# Side chains at the interface of a minibinder and ribosomal protein uL29

The target is large ribosomal subunit protein uL29, from unclassified Elusimicrobiota: MADKKKTPTQEKSTMAAVELGTELRQALEKRAKLEFQHQVTPLKNPLELRFLRREIARLKTHIRMKEAAK

The starting design is a helical minibinder of 77 residues: GIADLPESQQATARRNNRRQSRIARRLARKMKREMGDMISPEMIEVVKALMRETFEAEGQAAIADHVIAAFEHTILN

Here is the predicted structure of the unmutated complex.
């Protein structure tokens, strides 16, 4: 019996949810750092902060979708 | 610290210290509100190191310790 043959959706969902949570935490940390830097010295590329905010929103949406599919 | 600066620079440094301390406290409160239990001691140290590096690069090393302490006190309490 192949142990990785547990219900694949449940295992991938669980692993993906943990990984998505880690990525969200890292993205929020990066946003905090960039927001501080921008307040002290305007960023050369302020669009980076905009793209990061969009990435965070996508991660939150993916996490909500993963929780709903359970 | 500020007292180590030439006297002509101390008033400006004190004003900037107050401004930057308010920004740092606001950042800490925002982090607590949005991240809550996701804030780790490691994350706090990373932000403190960034704050120090930023102030040193901008020629504001004299205020770094005080502003970082304001951030740390707020994020921990």
């Amino acid at each position: 019996m192949a142990d990785k043959k547990k219900t694949p959706t449940q295992e991938k969902s669980t692993m993906a949810a943990v990984e998505l949570g880690t990525e969200l935490r890292q993205a929020l940390e990066k946003r905090a750092k960039l927001e501080f830097q921008h307040q002290v010295t305007p960023l050369k590329n302020p669009l980076e902060l905009r793209f990061l905010r969009r990435e965070i929103a996508r991660l939150k949406t993916h996490i909500r979708m993963k929780e709903a599919a359970k | 610290g500020i007292a180590d600066l030439p006297e002509s620079q101390q008033a400006t440094a004190r004003r900037n210290n107050r401004r930057q301390s308010r920004i740092a406290r606001r950042l800490a409160r925002k982090m607590k509100r949005e991240m809550g239990d996701m804030i780790s001691p490691e994350m706090i140290e990373v932000v403190k190191a960034l704050m120090r590096e930023t102030f040193e690069a901008e020629g504001q090393a004299a205020i770094a310790d005080h502003v970082i302490a304001a951030f740390e006190h707020t994020i921990l309490n």

The site runs along a target helix. At one end, the target's L28 lies among the charged R25, E29, R31 and K33. Further along come A32, E35 and the aromatic F36, then Q37, Q39, V40 and the loop residue T41. The binder meets this surface with helix 1, helix 2 and the loop between them.

All structures and binding effects here come from a structure prediction model, with no laboratory measurement behind them. Each design is made from, and compared with, the best one so far, called the baseline.

## Helix 2 and the loop before it

The first design carries L50A, in the binder's helix 2, and is predicted to bind much more tightly. Leucine lies against the target's K33 and Q37, while alanine keeps only the contact with K33. The smaller side chain may let the helices settle together more comfortably in this sequence, though the contacts alone do not explain so large a gain. L50A becomes part of the baseline.

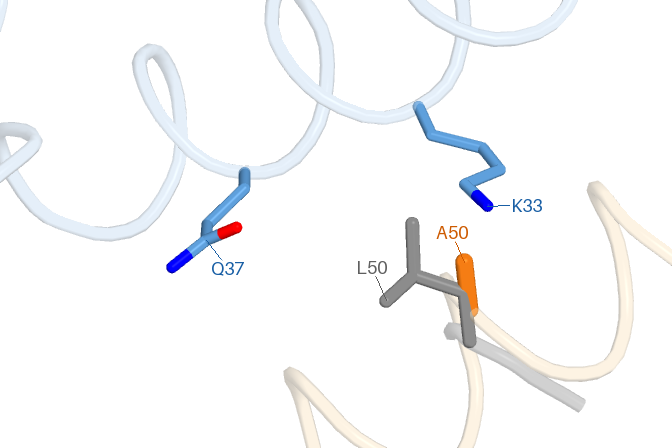
L50A beside the target's K33 and Q37, with the old side chain in gray, the new one in orange and target residues in blue. Dashes in these pictures mark polar contacts in a single prediction; the text counts only contacts that most of the models share.

With M38E in the binder's loop, predicted binding is greatly reduced. Methionine covers the target's L24 and L28, whereas glutamate leaves them and makes a backbone hydrogen bond with the target's R25. The binder's V46 also loses the target's K33. A charged group is probably a poor substitute for a greasy one beside these leucines, and M38 stays.

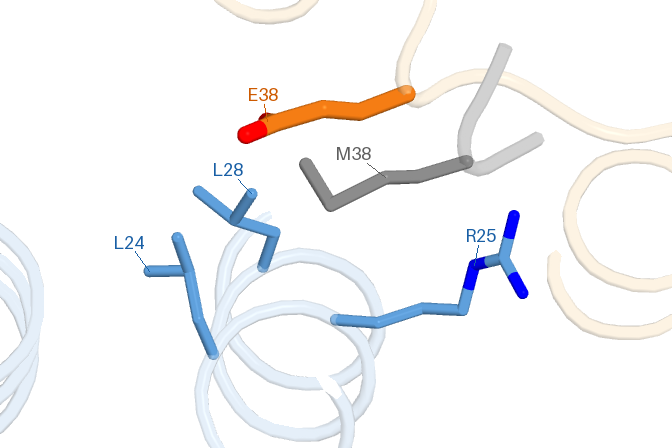
M38E with the target's L24, R25 and L28.

## Around the target's Q39 and V40

Q60R, in the binder's helix 3, leaves predicted binding essentially unchanged. Glutamine only grazes the target's V40, and arginine finds no lasting partner. The position seems too peripheral for the added charge to matter, so the baseline keeps Q60.

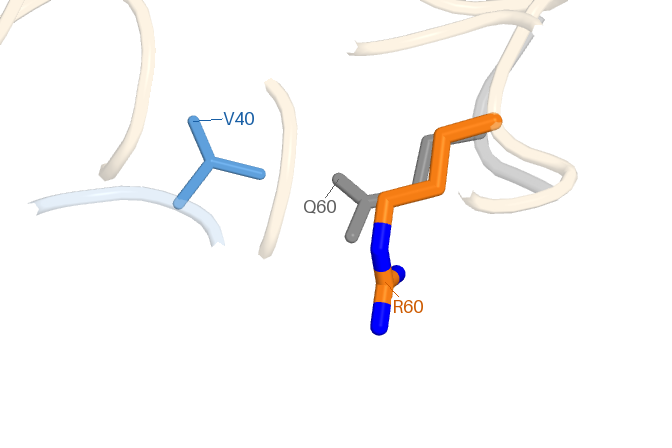
Q60R and the target's V40.

The design with I23K, in helix 1, ranks about level with the baseline. Isoleucine touches the target's F36 and Q39. Lysine retains Q39 alone, while the binder's M38 picks up the target's R25. The hydrocarbon stem of lysine may do enough of isoleucine's job to break even. The mutation is not carried forward.

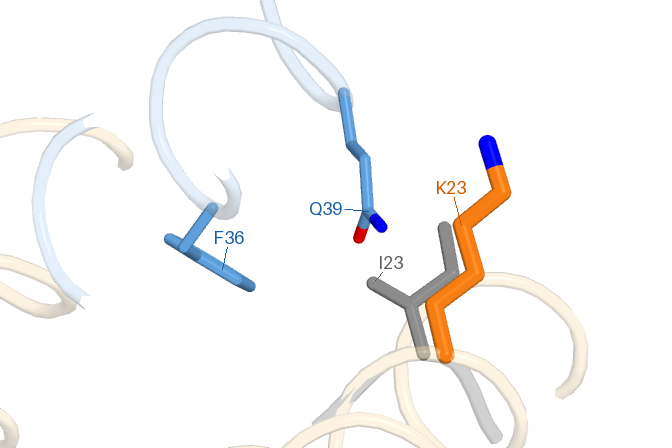
I23K next to the target's F36 and Q39.

## Across the binder's helices and loop

E34S and M51W together are predicted to bind much more weakly. In the baseline, the binder's E34 forms a salt bridge with the target's R31, and its M51 rests against the target's F36. The variant cannot be placed on the target reliably, so there are no new contacts to read. Serine gives up a charge pair and tryptophan may crowd the interface, but either could be responsible. Both are dropped.

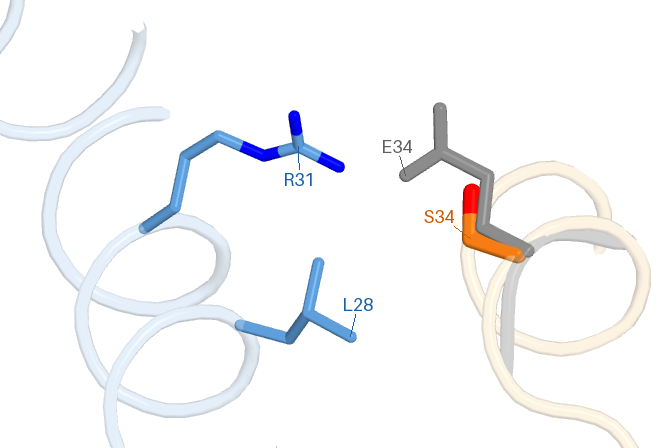
E34S near the target's L28 and R31, with the variant laid onto the earlier design's pose.

Pairing S40Y in the loop with Q60H in helix 3 gives a design that ranks far worse. Serine has no regular partner on the target, while tyrosine reaches the target's R25. Histidine loses glutamine's faint touch on the target's V40, and the binder's V46 comes away from the target's K33. The bulky tyrosine might shift the loop and nearby helix, although its effect is not isolated. Neither mutation is kept.

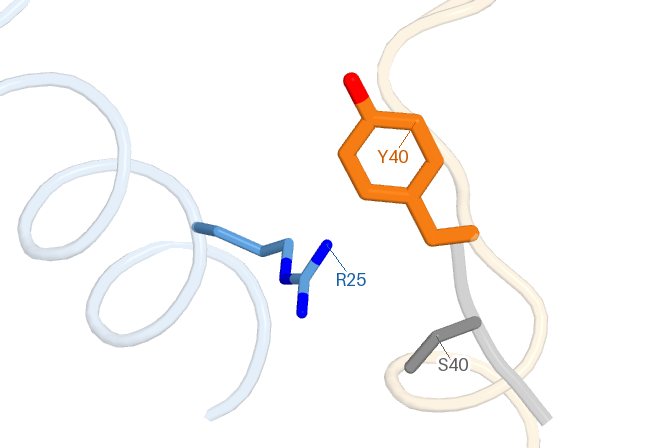
S40Y and the target's R25.

When K30I in helix 1 is combined with F55M in helix 2, predicted binding is reduced. Lysine sits near the like charge of the target's R31 but also forms a salt bridge with the target's E35, and isoleucine does neither. Methionine still meets the target's F36, as phenylalanine does. The binder's V67 gains contact with that ring as its L27 loses it, and its V46 loses the target's K33. The cost could lie in the missing salt bridge, the rearranged packing or both. The baseline stands.

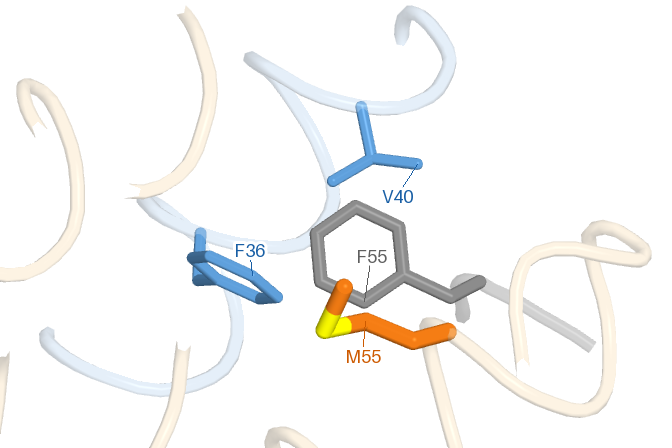
F55M with the target's F36 and V40.

## The charged stretch from the target's R25 to K33

V46S, in helix 2, is predicted to bind more tightly. Valine lies against the target's E29 and K33 but has nothing to offer their charged tips. Serine hydrogen-bonds to both. A hydroxyl can donate to a carboxylate and accept from a lysine's amino group, which plausibly explains the gain, even though the binder's T54 loses contact with the target's F36. V46S joins L50A in the baseline.

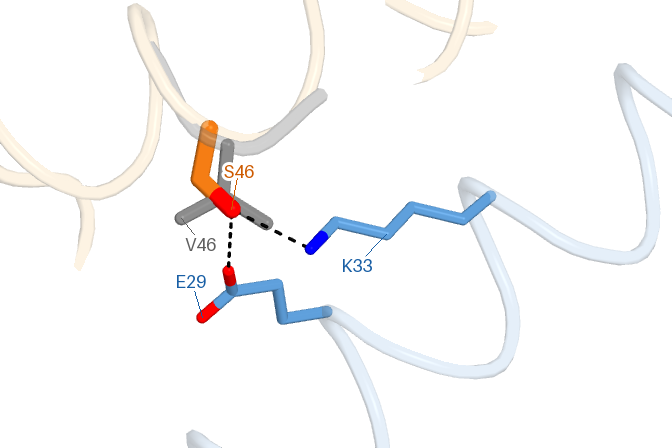
V46S beside the target's E29 and K33.

Predicted binding is about the same with E34Q in helix 1. Glutamate makes salt bridges with the target's R31 and K60 in this baseline, and glutamine replaces them with a hydrogen bond to R31. A neutral polar side chain of similar length appears to serve as well as a full charge here. E34 is retained.

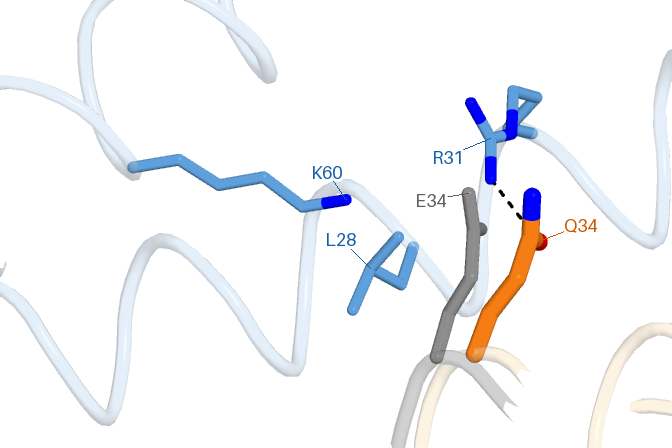
E34Q with the target's L28, R31 and K60.

The design carrying V47R, in helix 2, ranks far worse. Valine sits against the target's K33, and with arginine the model finds no convincing arrangement of the complex. A long, positive side chain next to that lysine may bring both crowding and repulsion, though there is no reliable structure to confirm it. V47 stays.

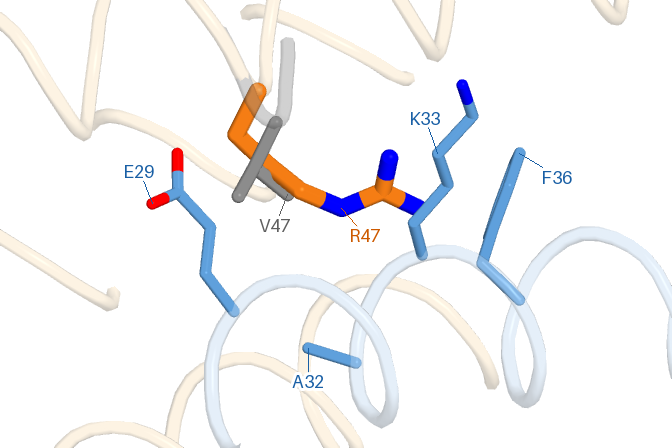
V47R and the target's E29, A32, K33 and F36.

M43Y, near the start of helix 2, is predicted to bind much more weakly. Methionine lies along the target's R25 and E29, while tyrosine touches only E29. Further away, the binder's I23 loses the target's F36. A rigid ring may be unable to follow the stems of those charged residues as flexible methionine does, nudging the binder out of position. The mutation is set aside.

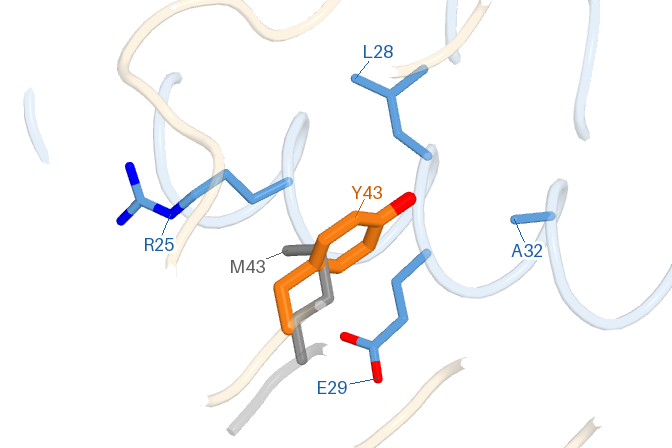
M43Y among the target's R25, L28, E29 and A32.

## The surface around the target's F36 and V40

With Q60V in the binder's helix 3, predicted binding is effectively unchanged. Valine gives up glutamine's marginal contact with the target's V40, and the binder's E58 also slips off V40. Like the arginine tried earlier, this suggests that binder position 60 contributes little. The baseline is left as it is.

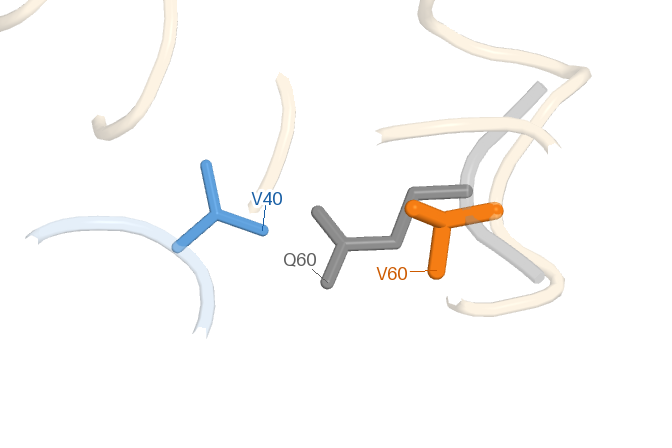
Q60V and the target's V40.

A50L, which restores the starting residue, ranks about the same as the baseline. Leucine touches the target's K33 just as alanine does. The binder's T54 regains the target's F36, while its I23 loses that contact.

The large advantage of alanine seen earlier therefore depends on context. The binder now has serine at position 46, one helical turn away, and leucine no longer reaches the target's Q37. Perhaps the smaller neighbor gives leucine room that valine does not. A50 remains in the baseline.

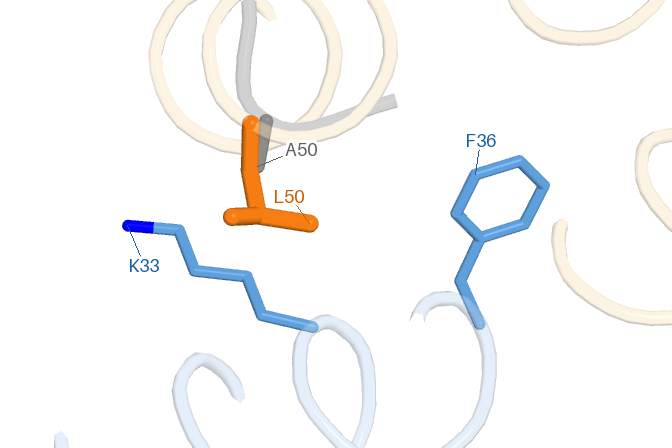
A50L with the target's K33 and F36.

Combining Q20N in helix 1 with T54L in helix 2 improves predicted binding. Glutamine brushes the target's F36, Q39 and V40, and the shorter asparagine brushes only F36 and V40. Threonine meets the target's Q37 and V40, and leucine extends that coverage to F36. Elsewhere, the binder's R19 gains a hydrogen bond to the backbone of the target's Q39, and its E58 trades contact with the target's V40 for a hydrogen bond to T41.

Fuller hydrophobic coverage by leucine is a reasonable explanation, but neither mutation is tested alone. Both enter the baseline.

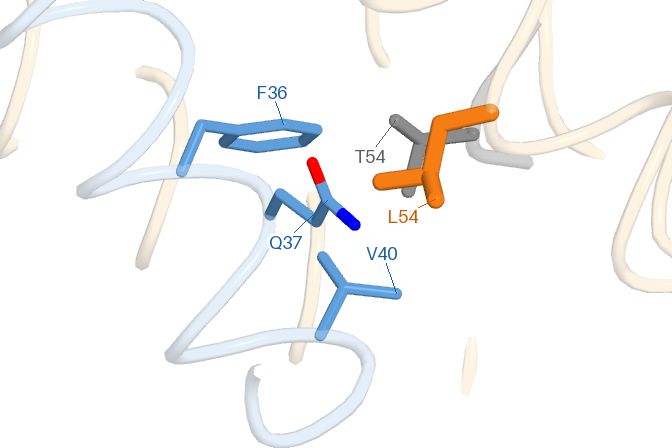
T54L beside the target's F36, Q37 and V40.

The design with M51F, in helix 2, is predicted to bind more weakly. Both side chains contact the target's F36, so the contacts do not explain the difference. Methionine may fit around the ring better than a stiff aromatic can, which would also agree with the earlier design containing M51W. M51 is kept.

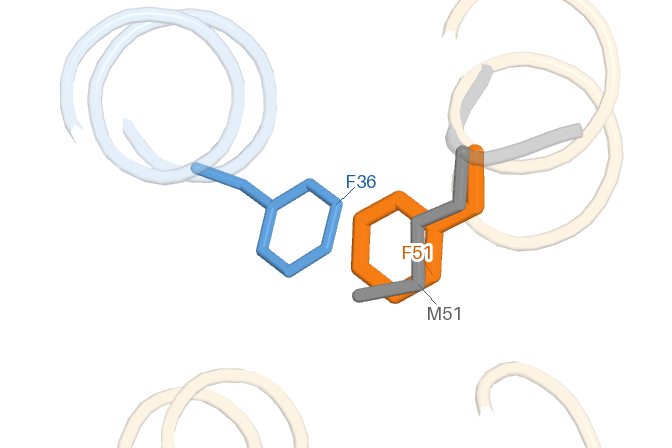
M51F and the target's F36.

## Where the binder's loop meets helix 2

M43D sharply reduces predicted binding. Methionine contacts the target's E29 in this baseline. Aspartate touches both R25 and E29 of the target and forms a salt bridge with R25, but it also brings a negative charge close to E29. Meanwhile, the binder's M38 loses the target's L28. Repulsion and lost hydrophobic contact probably outweigh the new charge pair. Methionine, which ranks far above both tyrosine and aspartate, stays.

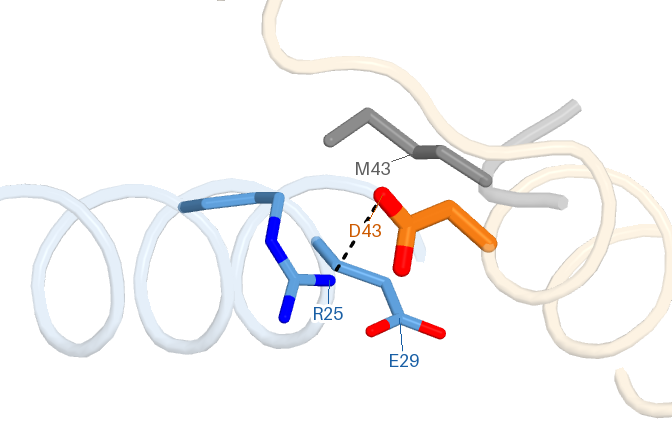
M43D with the target's R25 and E29.

With I39W in the binder's loop, the design ranks far worse. Neither isoleucine nor tryptophan holds a consistent contact with the target, so the effect looks indirect. The neighboring M38 moves from the target's L28 to L24, and the binder's E34 gains a salt bridge with the target's K60. The large ring may reshape the loop that positions M38. The baseline keeps I39.

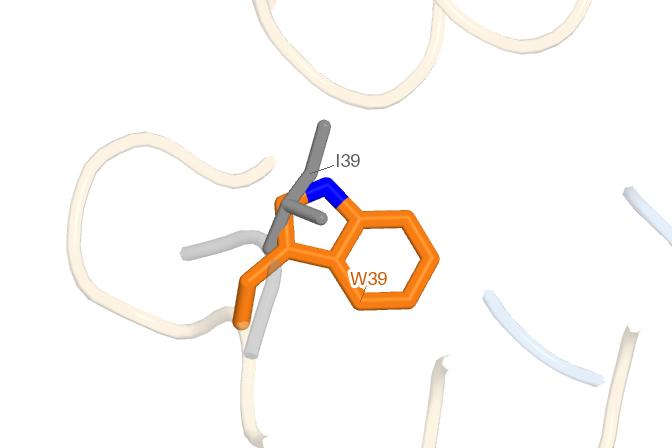
I39W, with no target residue close enough to be drawn.

## Helices 2 and 3 beside the target's F36

L54R in helix 2 and V67A in helix 3 are together predicted to bind more weakly. Arginine touches the target's F36, Q37 and V40, just as leucine does, while alanine loses valine's light contact with F36. A charge may be unwelcome on this largely nonpolar patch, or the smaller alanine may loosen the binder's own packing. The two effects cannot be separated, and neither mutation is adopted.

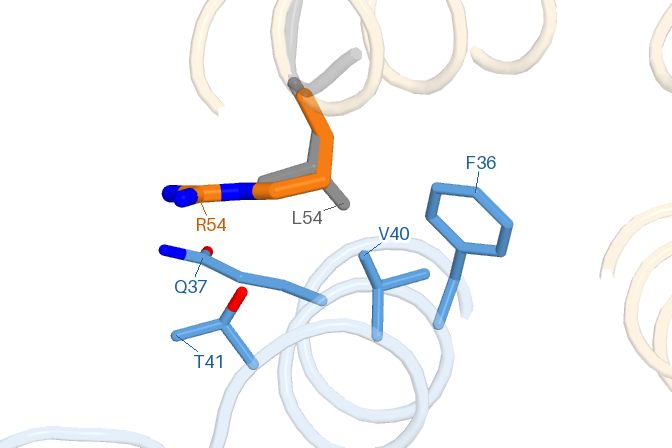
L54R with the target's F36, Q37, V40 and T41.

## The interface as a whole

The best design overall carries Q20N, V46S, L50A and T54L: GIADLPESQQATARRNNRRNSRIARRLARKMKREMGDMISPEMIESVKAAMRELFEAEGQAAIADHVIAAFEHTILN

It ranks far better than the starting design, and its interface is predicted with confidence.

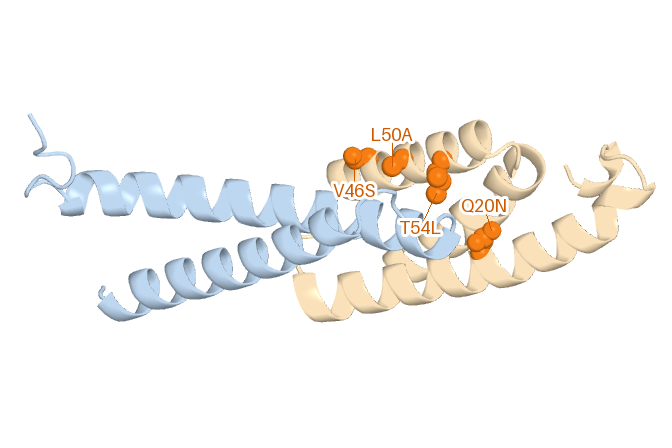
The whole final complex, with the target in pale blue, the binder in pale orange and side chains that differ from the start as orange spheres.

The predictions favor a hydrophobic collar around the target's F36, supplied by the binder's I23, L27, M51, L54 and F55. Methionine is preferred to phenylalanine at position 51, and leucine at 54 does well in company with N20. The binder's M31, M35 and M38 continue this nonpolar strip over the target's A32 and L28.

Against the target's E29 and K33, the favored binder residues are a flexible methionine at 43, a small hydrogen-bonding serine at 46 and a compact valine at 47. Alanine suits position 50, although leucine does about as well once S46 is present. Polar contacts line the edges: the binder's R19, K30, E34 and E58 pair with the target's Q39 backbone, E35, R31 and T41, respectively. The binder tolerates lysine at 23, glutamine at 34, and arginine or valine at 60.

The predictions disfavor acidic residues at binder positions 38 and 43, arginine at 47, and the aromatic rings tried at 39, 43 and 51. In these models, a new hydrogen bond or salt bridge does not make up for pulling the binder's M38 away from the target's L28.